# Interface changes in a nanobody designed against a PTS subunit IIA

The starting design was a nanobody (VHH) modelled with its CDR2 and CDR3 loops against the PTS sugar transporter subunit IIA of *Tetragenococcus halophilus*. All structures and effects on binding were computed rather than measured. Residues are numbered sequentially along each chain, not by an antibody scheme.

Target sequence: MFKSITRKELNDNKTKNTTIPLYPLAKGKLKDIEEVDDSVYSNKTLGDGFAVTPFEGNVYSPVDGKIVSLFPTKHAIGIQDENKIEYLIHIGIDTIDLNGHGFHNTVKLNQNVKAGDLLTEIDLNYILTKKKTTDILFITLSPNLIESLDLIDDKKVGLNELIGKIILK

Starting design: EVQLVESGGGLVQTGGSLRLSCTASGSISSFVSMGWYRQVPGTQYELVAGILIGGSTRYEDSVKGRFTISRDNAKNTLYLQMNSLKPEDTGMYYCAGFDIDAEAFSWGQGTQVTVSS

Predicted structure:
Amino acid sequence: MFKSITRKELNDNKTKNTTIPLYPLAKGKLKDIEEVDDSVYSNKTLGDGFAVTPFEGNVYSPVDGKIVSLFPTKHAIGIQDENKIEYLIHIGIDTIDLNGHGFHNTVKLNQNVKAGDLLTEIDLNYILTKKKTTDILFITLSPNLIESLDLIDDKKVGLNELIGKIILK
Amino acid sequence: EVQLVESGGGLVQTGGSLRLSCTASGSISSFVSMGWYRQVPGTQYELVAGILIGGSTRYEDSVKGRFTISRDNAKNTLYLQMNSLKPEDTGMYYCAGFDIDAEAFSWGQGTQVTVSS
């Protein structure tokens, strides 16, 4: 179960476990994963996570890591960090049907990225005209390694600000 | 829906080796997780070894150092190399994975591994 925390609490380093800071996927409205309108994601079938309903089409990495997967249809990107935590960034729901149209990756396989680096540019209007949602999902694929994923309670997020943290087991 | 078919099981002596293969009817590139599960009759399924889309692996404690999972997306195949086999490794082994694009698990029909003492 997610715990809401304030920005001041987020910056407080009280835990002794390894902590991974989380940064925004995009400018937009931050959502708990339970709020996503697809039960595979909202029931945490793949693991814990969050989503952003974007105001703009630029998508950024929430974490430092390496690009380990780029889907041919460009709607999903996999990242692995130094702790061997794997993350999936999935843009929209059922957006594989768009066959790469509306997605413009700016990264390549095996590229190192830092939190805040641009990963892809998406055409929000195109996606919406095809009647797909635009929620951008960030999923941790390593649930056995994660103690908690904590998000801020302020749901309108910009860029270059902490929005949460992952605490490792 | 992608179908998974296991092969490579059989009868082997304690200390021996087997290599299990799991061949998919289509691409496994969108499988964000895959794994080998085993069932001893009268028990629950248990994860023996797992591999994530980016290559991260995990193993049940009793098989660490003896079993190695790998995947070859070009051949649409998942492998389990099983070394130093013990009688307690006996069971039906299933290949399974979650295809994020289909939003579904796929399970094979299983392959029997029998380790004689």

In CDR2, the backbone of Gly54, Gly55 and Ser56 formed hydrogen bonds with target Glu86, and Ser56 also bonded to target Gln80 and the backbone of Lys84. On either side of this turn, Leu52 rested on target Glu86 and Leu141, Ile53 lay against target Ser69 and Phe71, and Arg58 bonded to target Asn144.

CDR3 covered a more hydrophobic surface, with Phe98 on target Val40 and Leu46, and Ile100 among target Tyr41, Leu46, Phe71 and Leu88. Binder Asp101 formed a hydrogen bond with target His75, while binder Glu103 touched target Val40 and lay near the similarly charged Asp38 and Asp94.

Each candidate was made from, and compared with, the best design at that point, termed the reference.

## CDR1 and the target backbone

The CDR1 change S33R made the nanobody more likely to bind, by the model. Binder Ser33 had no consistent contact with the target, whereas arginine formed hydrogen bonds to the backbone of target Leu46 and Leu141. Its long side chain, tipped with hydrogen-bond donors, probably helped by reaching carbonyl groups that serine could not. S33R was carried forward.

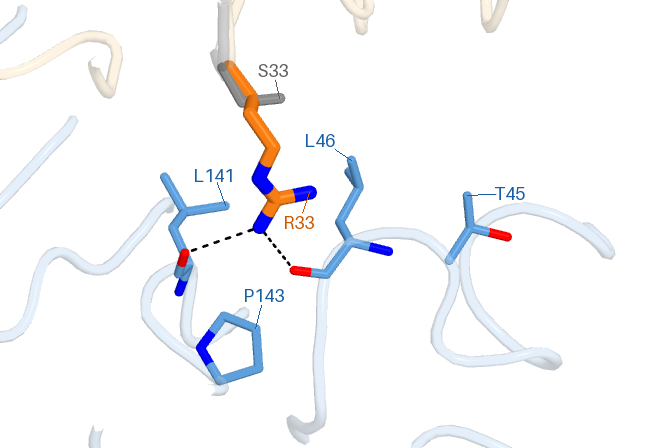
Close-up of S33R, with the old side chain in gray, the new one in orange, and target Thr45, Leu46, Leu141 and Pro143 in blue. Throughout, dashed lines are the polar contacts of just the one model drawn; the text goes by what most predictions agree on, which may be fewer bonds.

## The CDR2 turn

G54K, in CDR2, was far inferior by the score. In the reference, the Gly54 backbone bonded to target Glu86. Lysine might seem a natural partner for that acidic residue, but the candidate could not be placed reliably on the target, so there were no new contacts to interpret.

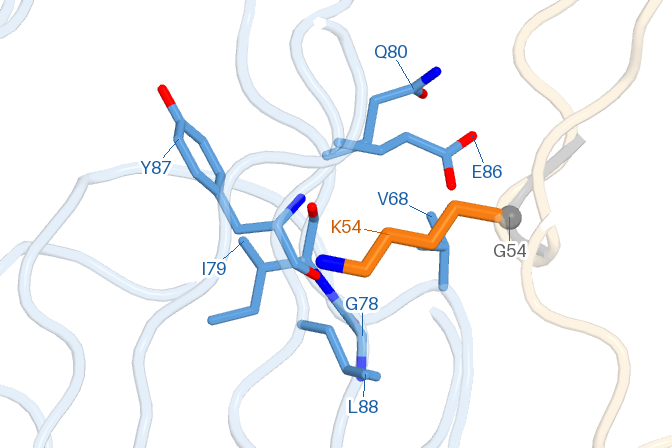
The G54K candidate laid onto the reference pose, near target Val68, Gln80, Glu86 and Leu88.

With G54S, the model rated binding much less likely. No dependable complex emerged in which to check the backbone bond to target Glu86. Because serine is small and neutral, the length and charge of lysine were probably not the whole difficulty at this position.

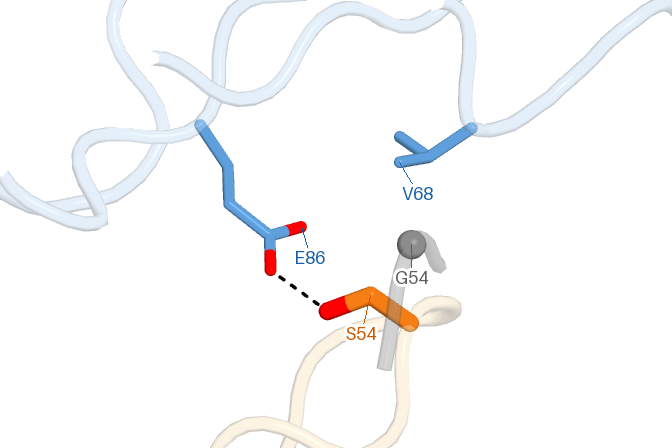
G54S beside target Val68 and Glu86.

The candidate carrying G54V scored as greatly inferior to the reference. Its position on the target was uncertain, as was the fate of the Glu86 bond. Glycine can adopt backbone angles that are unfavorable for other residues, particularly β-branched valine, so the turn may have needed that freedom or simply lacked room for a side chain. Gly54 was retained.

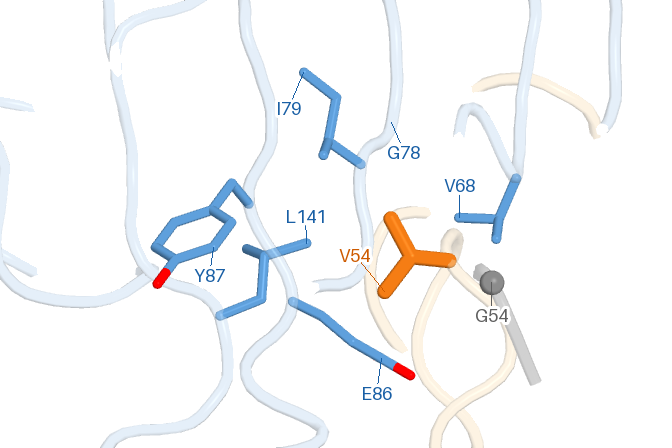
G54V with target Val68, Gly78, Ile79, Glu86, Tyr87 and Leu141.

## CDR3 and the flanks of CDR2

D101Y, in CDR3, was superior by the score. Aspartate had touched target Phe71 and Ile96 and formed a hydrogen bond with His75; tyrosine gave up the bond and packed against all of these residues. An aromatic ring plausibly suited this largely nonpolar patch better than a carboxylate did.

Other contacts shifted as well. Binder Gly54 gained a backbone bond to target Gln80, and binder Ser56 settled against target Lys84. Binder Ile100 exchanged target Tyr41 and Leu46 for His90, and binder Glu103 left target Val40. This candidate, carrying S33R/D101Y, became the reference.

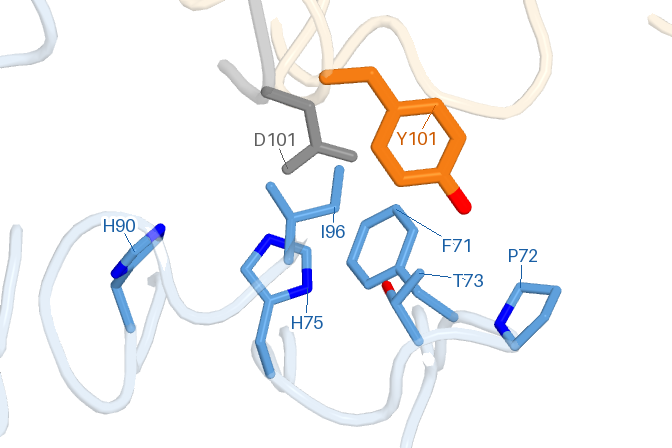
D101Y among target Phe71, Pro72, Thr73, His75, His90 and Ile96.

By the model, L52A in CDR2 left the nanobody less likely to bind. Alanine still touched target Glu86 and Leu141, as leucine had, but the Arg33 bond to target Leu141, the Gly55 bond to target Glu86 and the packing of binder Val32 on target Leu46 were lost. New contacts from binder Ile100 to target Ala76 and from binder Glu103 to target His90 evidently did not compensate. The bulk of Leu52 may have held its neighbors in place, and it was kept.

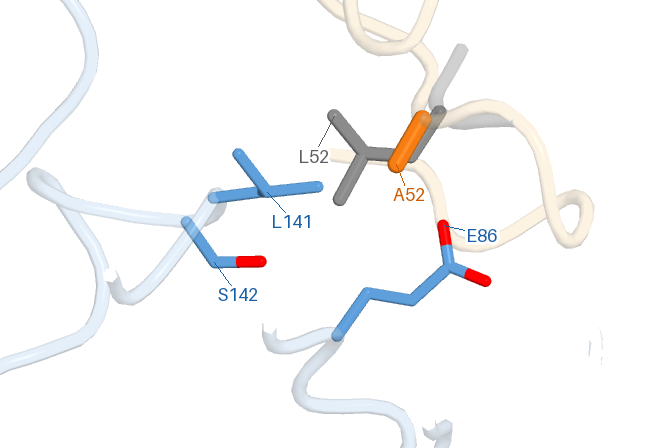
L52A facing target Glu86, Leu141 and Ser142.

The CDR3 change I100L raised the modelled likelihood of binding. Leucine met the same target residues as isoleucine: Phe71, Leu88 and His90. Binder Val32 gained contact with target Leu88, while Arg33 stopped packing against target Leu46, and the recently acquired contacts of Gly54 with target Gln80 and Ser56 with target Lys84 disappeared. These exchanges did not clearly explain the gain, although moving the side-chain branch away from the backbone may have improved the fit. The reference was now S33R/I100L/D101Y.

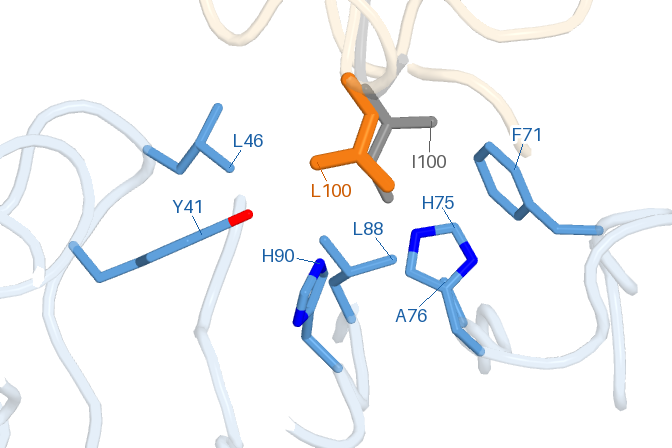
I100L and the surrounding target residues, including Phe71, Leu88 and His90.

R58F, in CDR2, was about level with the reference by the score. Arginine at this stage only rested against target Asn144, and phenylalanine scarcely reached it. Binder Arg33 switched its bond from the backbone of target Leu141 to that of Thr45, and Ser56 regained its packing against target Lys84. Position 58 thus appeared to contribute little, and the change was not adopted.

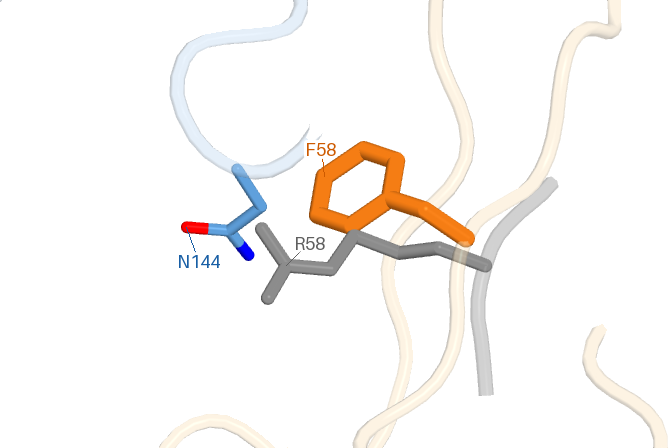
R58F next to target Asn144.

L52Y produced a candidate that the model considered far less likely to bind. Tyrosine kept the contacts of leucine with target Glu86 and Leu141 and extended to Ser142, while binder Arg33 moved its bond from target Leu141 to Thr45. The same switch had accompanied R58F without evident cost, so it was an unlikely sole cause. A large, rigid ring may instead have fitted poorly beside the turn.

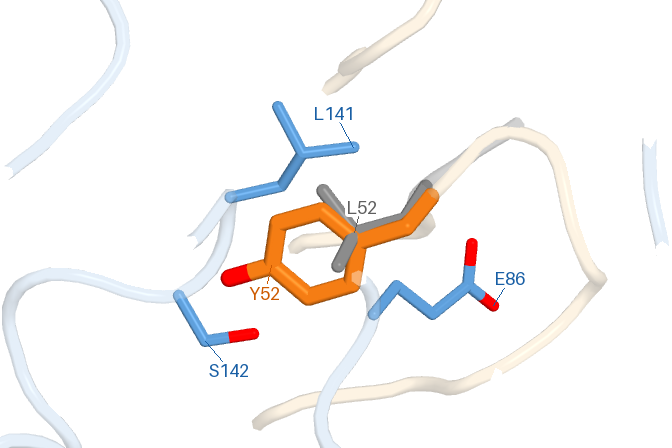
L52Y shown with target Glu86, Leu141 and Ser142.

## Around target Glu86 and Phe71

The score placed G54Y far below the reference. Where glycine had bonded through its backbone to target Glu86, tyrosine yielded no trustworthy arrangement of the complex. Charged, small polar, branched and aromatic replacements had all behaved alike, which suggested a need for glycine itself.

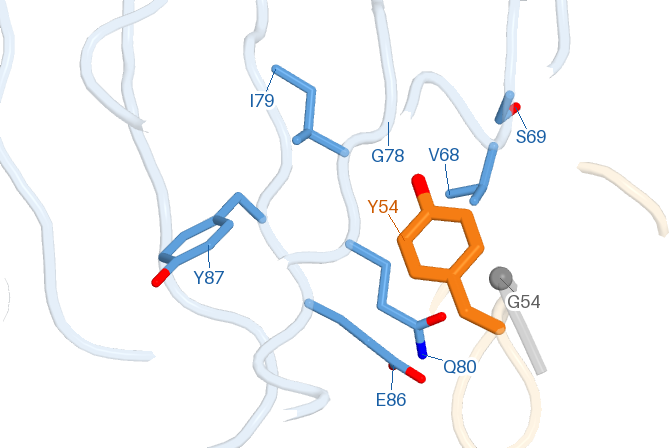
G54Y in the vicinity of target Val68, Ser69, Gln80, Glu86 and Tyr87.

After L100V in CDR3, binding was much less likely according to the model. Valine reached target Phe71 but no longer Leu88 or His90. Binder Val32 also lost target Leu46, and binder Phe98 lost target Thr45. Binder Arg33 shifted its bond from target Leu141 to Thr45 and leaned on Leu46, and Gly54 regained its bond to target Gln80. The shorter side chain probably left the hydrophobic site underfilled.

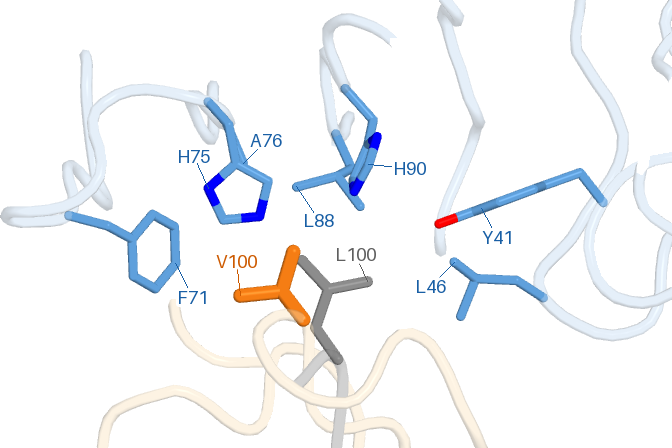
L100V with target Tyr41, Leu46, Phe71, Leu88 and His90.

S56G, in the CDR2 turn, proved inferior by the score. Glycine preserved the main-chain bond to target Glu86 but lost the packing against it, along with the bonds that the serine hydroxyl had made to target Gln80, Glu86 and the backbone of Lys84. In contrast to position 54, this position appeared to benefit from a small polar side chain.

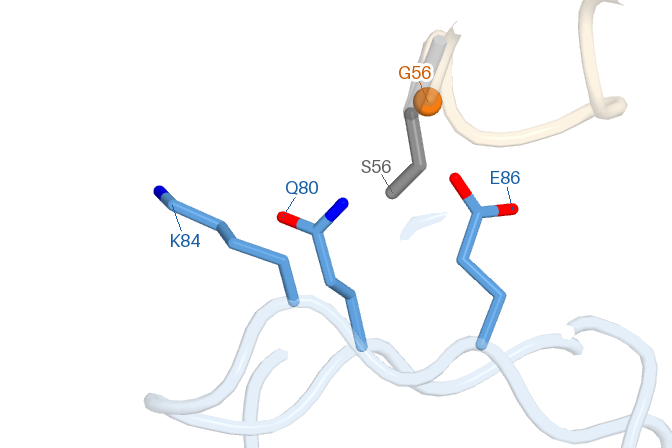
S56G opposite target Gln80, Lys84 and Glu86.

The model judged the CDR1 candidate S30K less likely to bind. Serine and lysine each only grazed target Phe71, so the contacts did not account for the result. Ser30 remained in the reference.

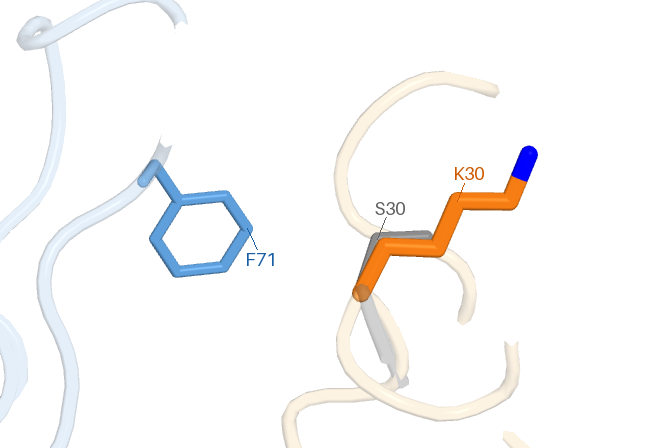
S30K alongside target Phe71.

L100F gave a far inferior score. Phenylalanine retained the contacts of leucine with target Phe71, Leu88 and His90 and added His75 and Ala76, and binder Arg33 gained a bond to the backbone of target Thr45. However, binder Val32 lost contact with target Leu88, and binder Glu103 lost a hydrogen bond that it made to target Tyr41 in the reference. The ring may have crowded the site and displaced its neighbors; touching more of the target need not mean fitting it better.

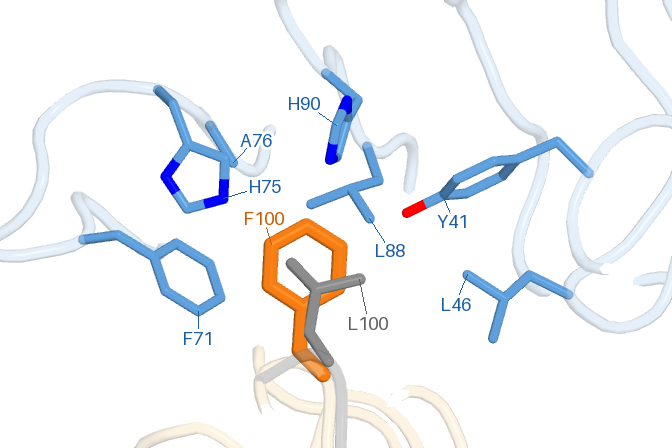
L100F amid target Tyr41, Phe71, His75, Ala76, Leu88 and His90.

With L52H in CDR2, the nanobody was far less likely to bind, by the model. Leucine had lain against target Glu86 and Leu141, but the histidine candidate had no reliable placement from which to read contacts. Taken with alanine and tyrosine, this suggested a preference for a medium-sized aliphatic side chain. The reference was unchanged.

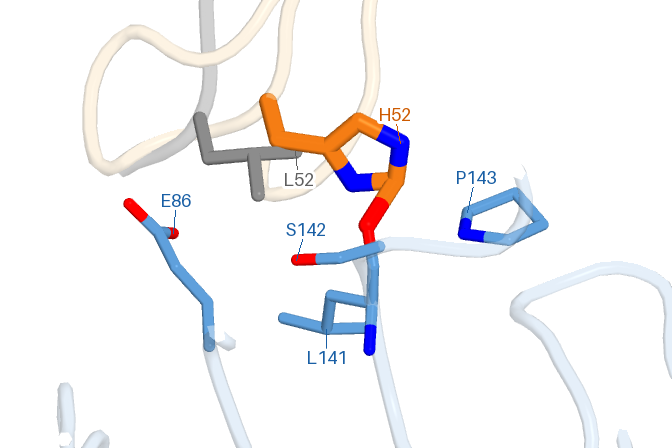
L52H near target Glu86, Leu141, Ser142 and Pro143.

## The interface as a whole

The best design carried S33R/I100L/D101Y. It was far superior to the starting design by the score, although its interface was predicted with only moderate confidence.

Final design: EVQLVESGGGLVQTGGSLRLSCTASGSISSFVRMGWYRQVPGTQYELVAGILIGGSTRYEDSVKGRFTISRDNAKNTLYLQMNSLKPEDTGMYYCAGFDLYAEAFSWGQGTQVTVSS

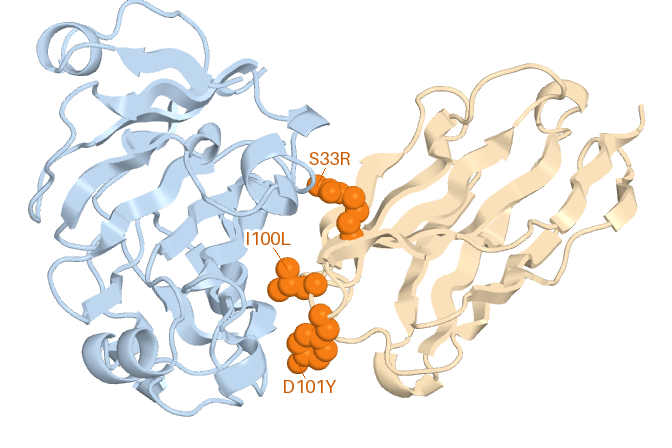
The whole final complex, with the target in pale blue, the binder in pale orange and the side chains introduced by S33R/I100L/D101Y as orange spheres.

The predictions favored a binder that combined a compact polar turn at target Glu86 with closely fitted hydrophobic packing around target Phe71. In CDR2, this meant glycine at 54, the hydrogen-bonding hydroxyl of serine at 56, and leucine at 52 against target Leu141. In CDR3, it meant leucine at 100 against target Phe71, Leu88 and His90, and tyrosine rather than aspartate at 101 against target Phe71 and Ile96. In CDR1, the long donor side chain of Arg33 reached the target backbone. Binder Val32, Ile53, Gly55, Phe98 and Glu103 also made contacts, but their preferences were not tested.

The predictions argued against adding a side chain at 54, removing the one at 56, placing lysine at 30, or replacing either Leu52 or Leu100 with a smaller or aromatic residue. Position 58 tolerated phenylalanine without benefit. At both leucine sites, the model appeared to favor matching size and shape over broader contact.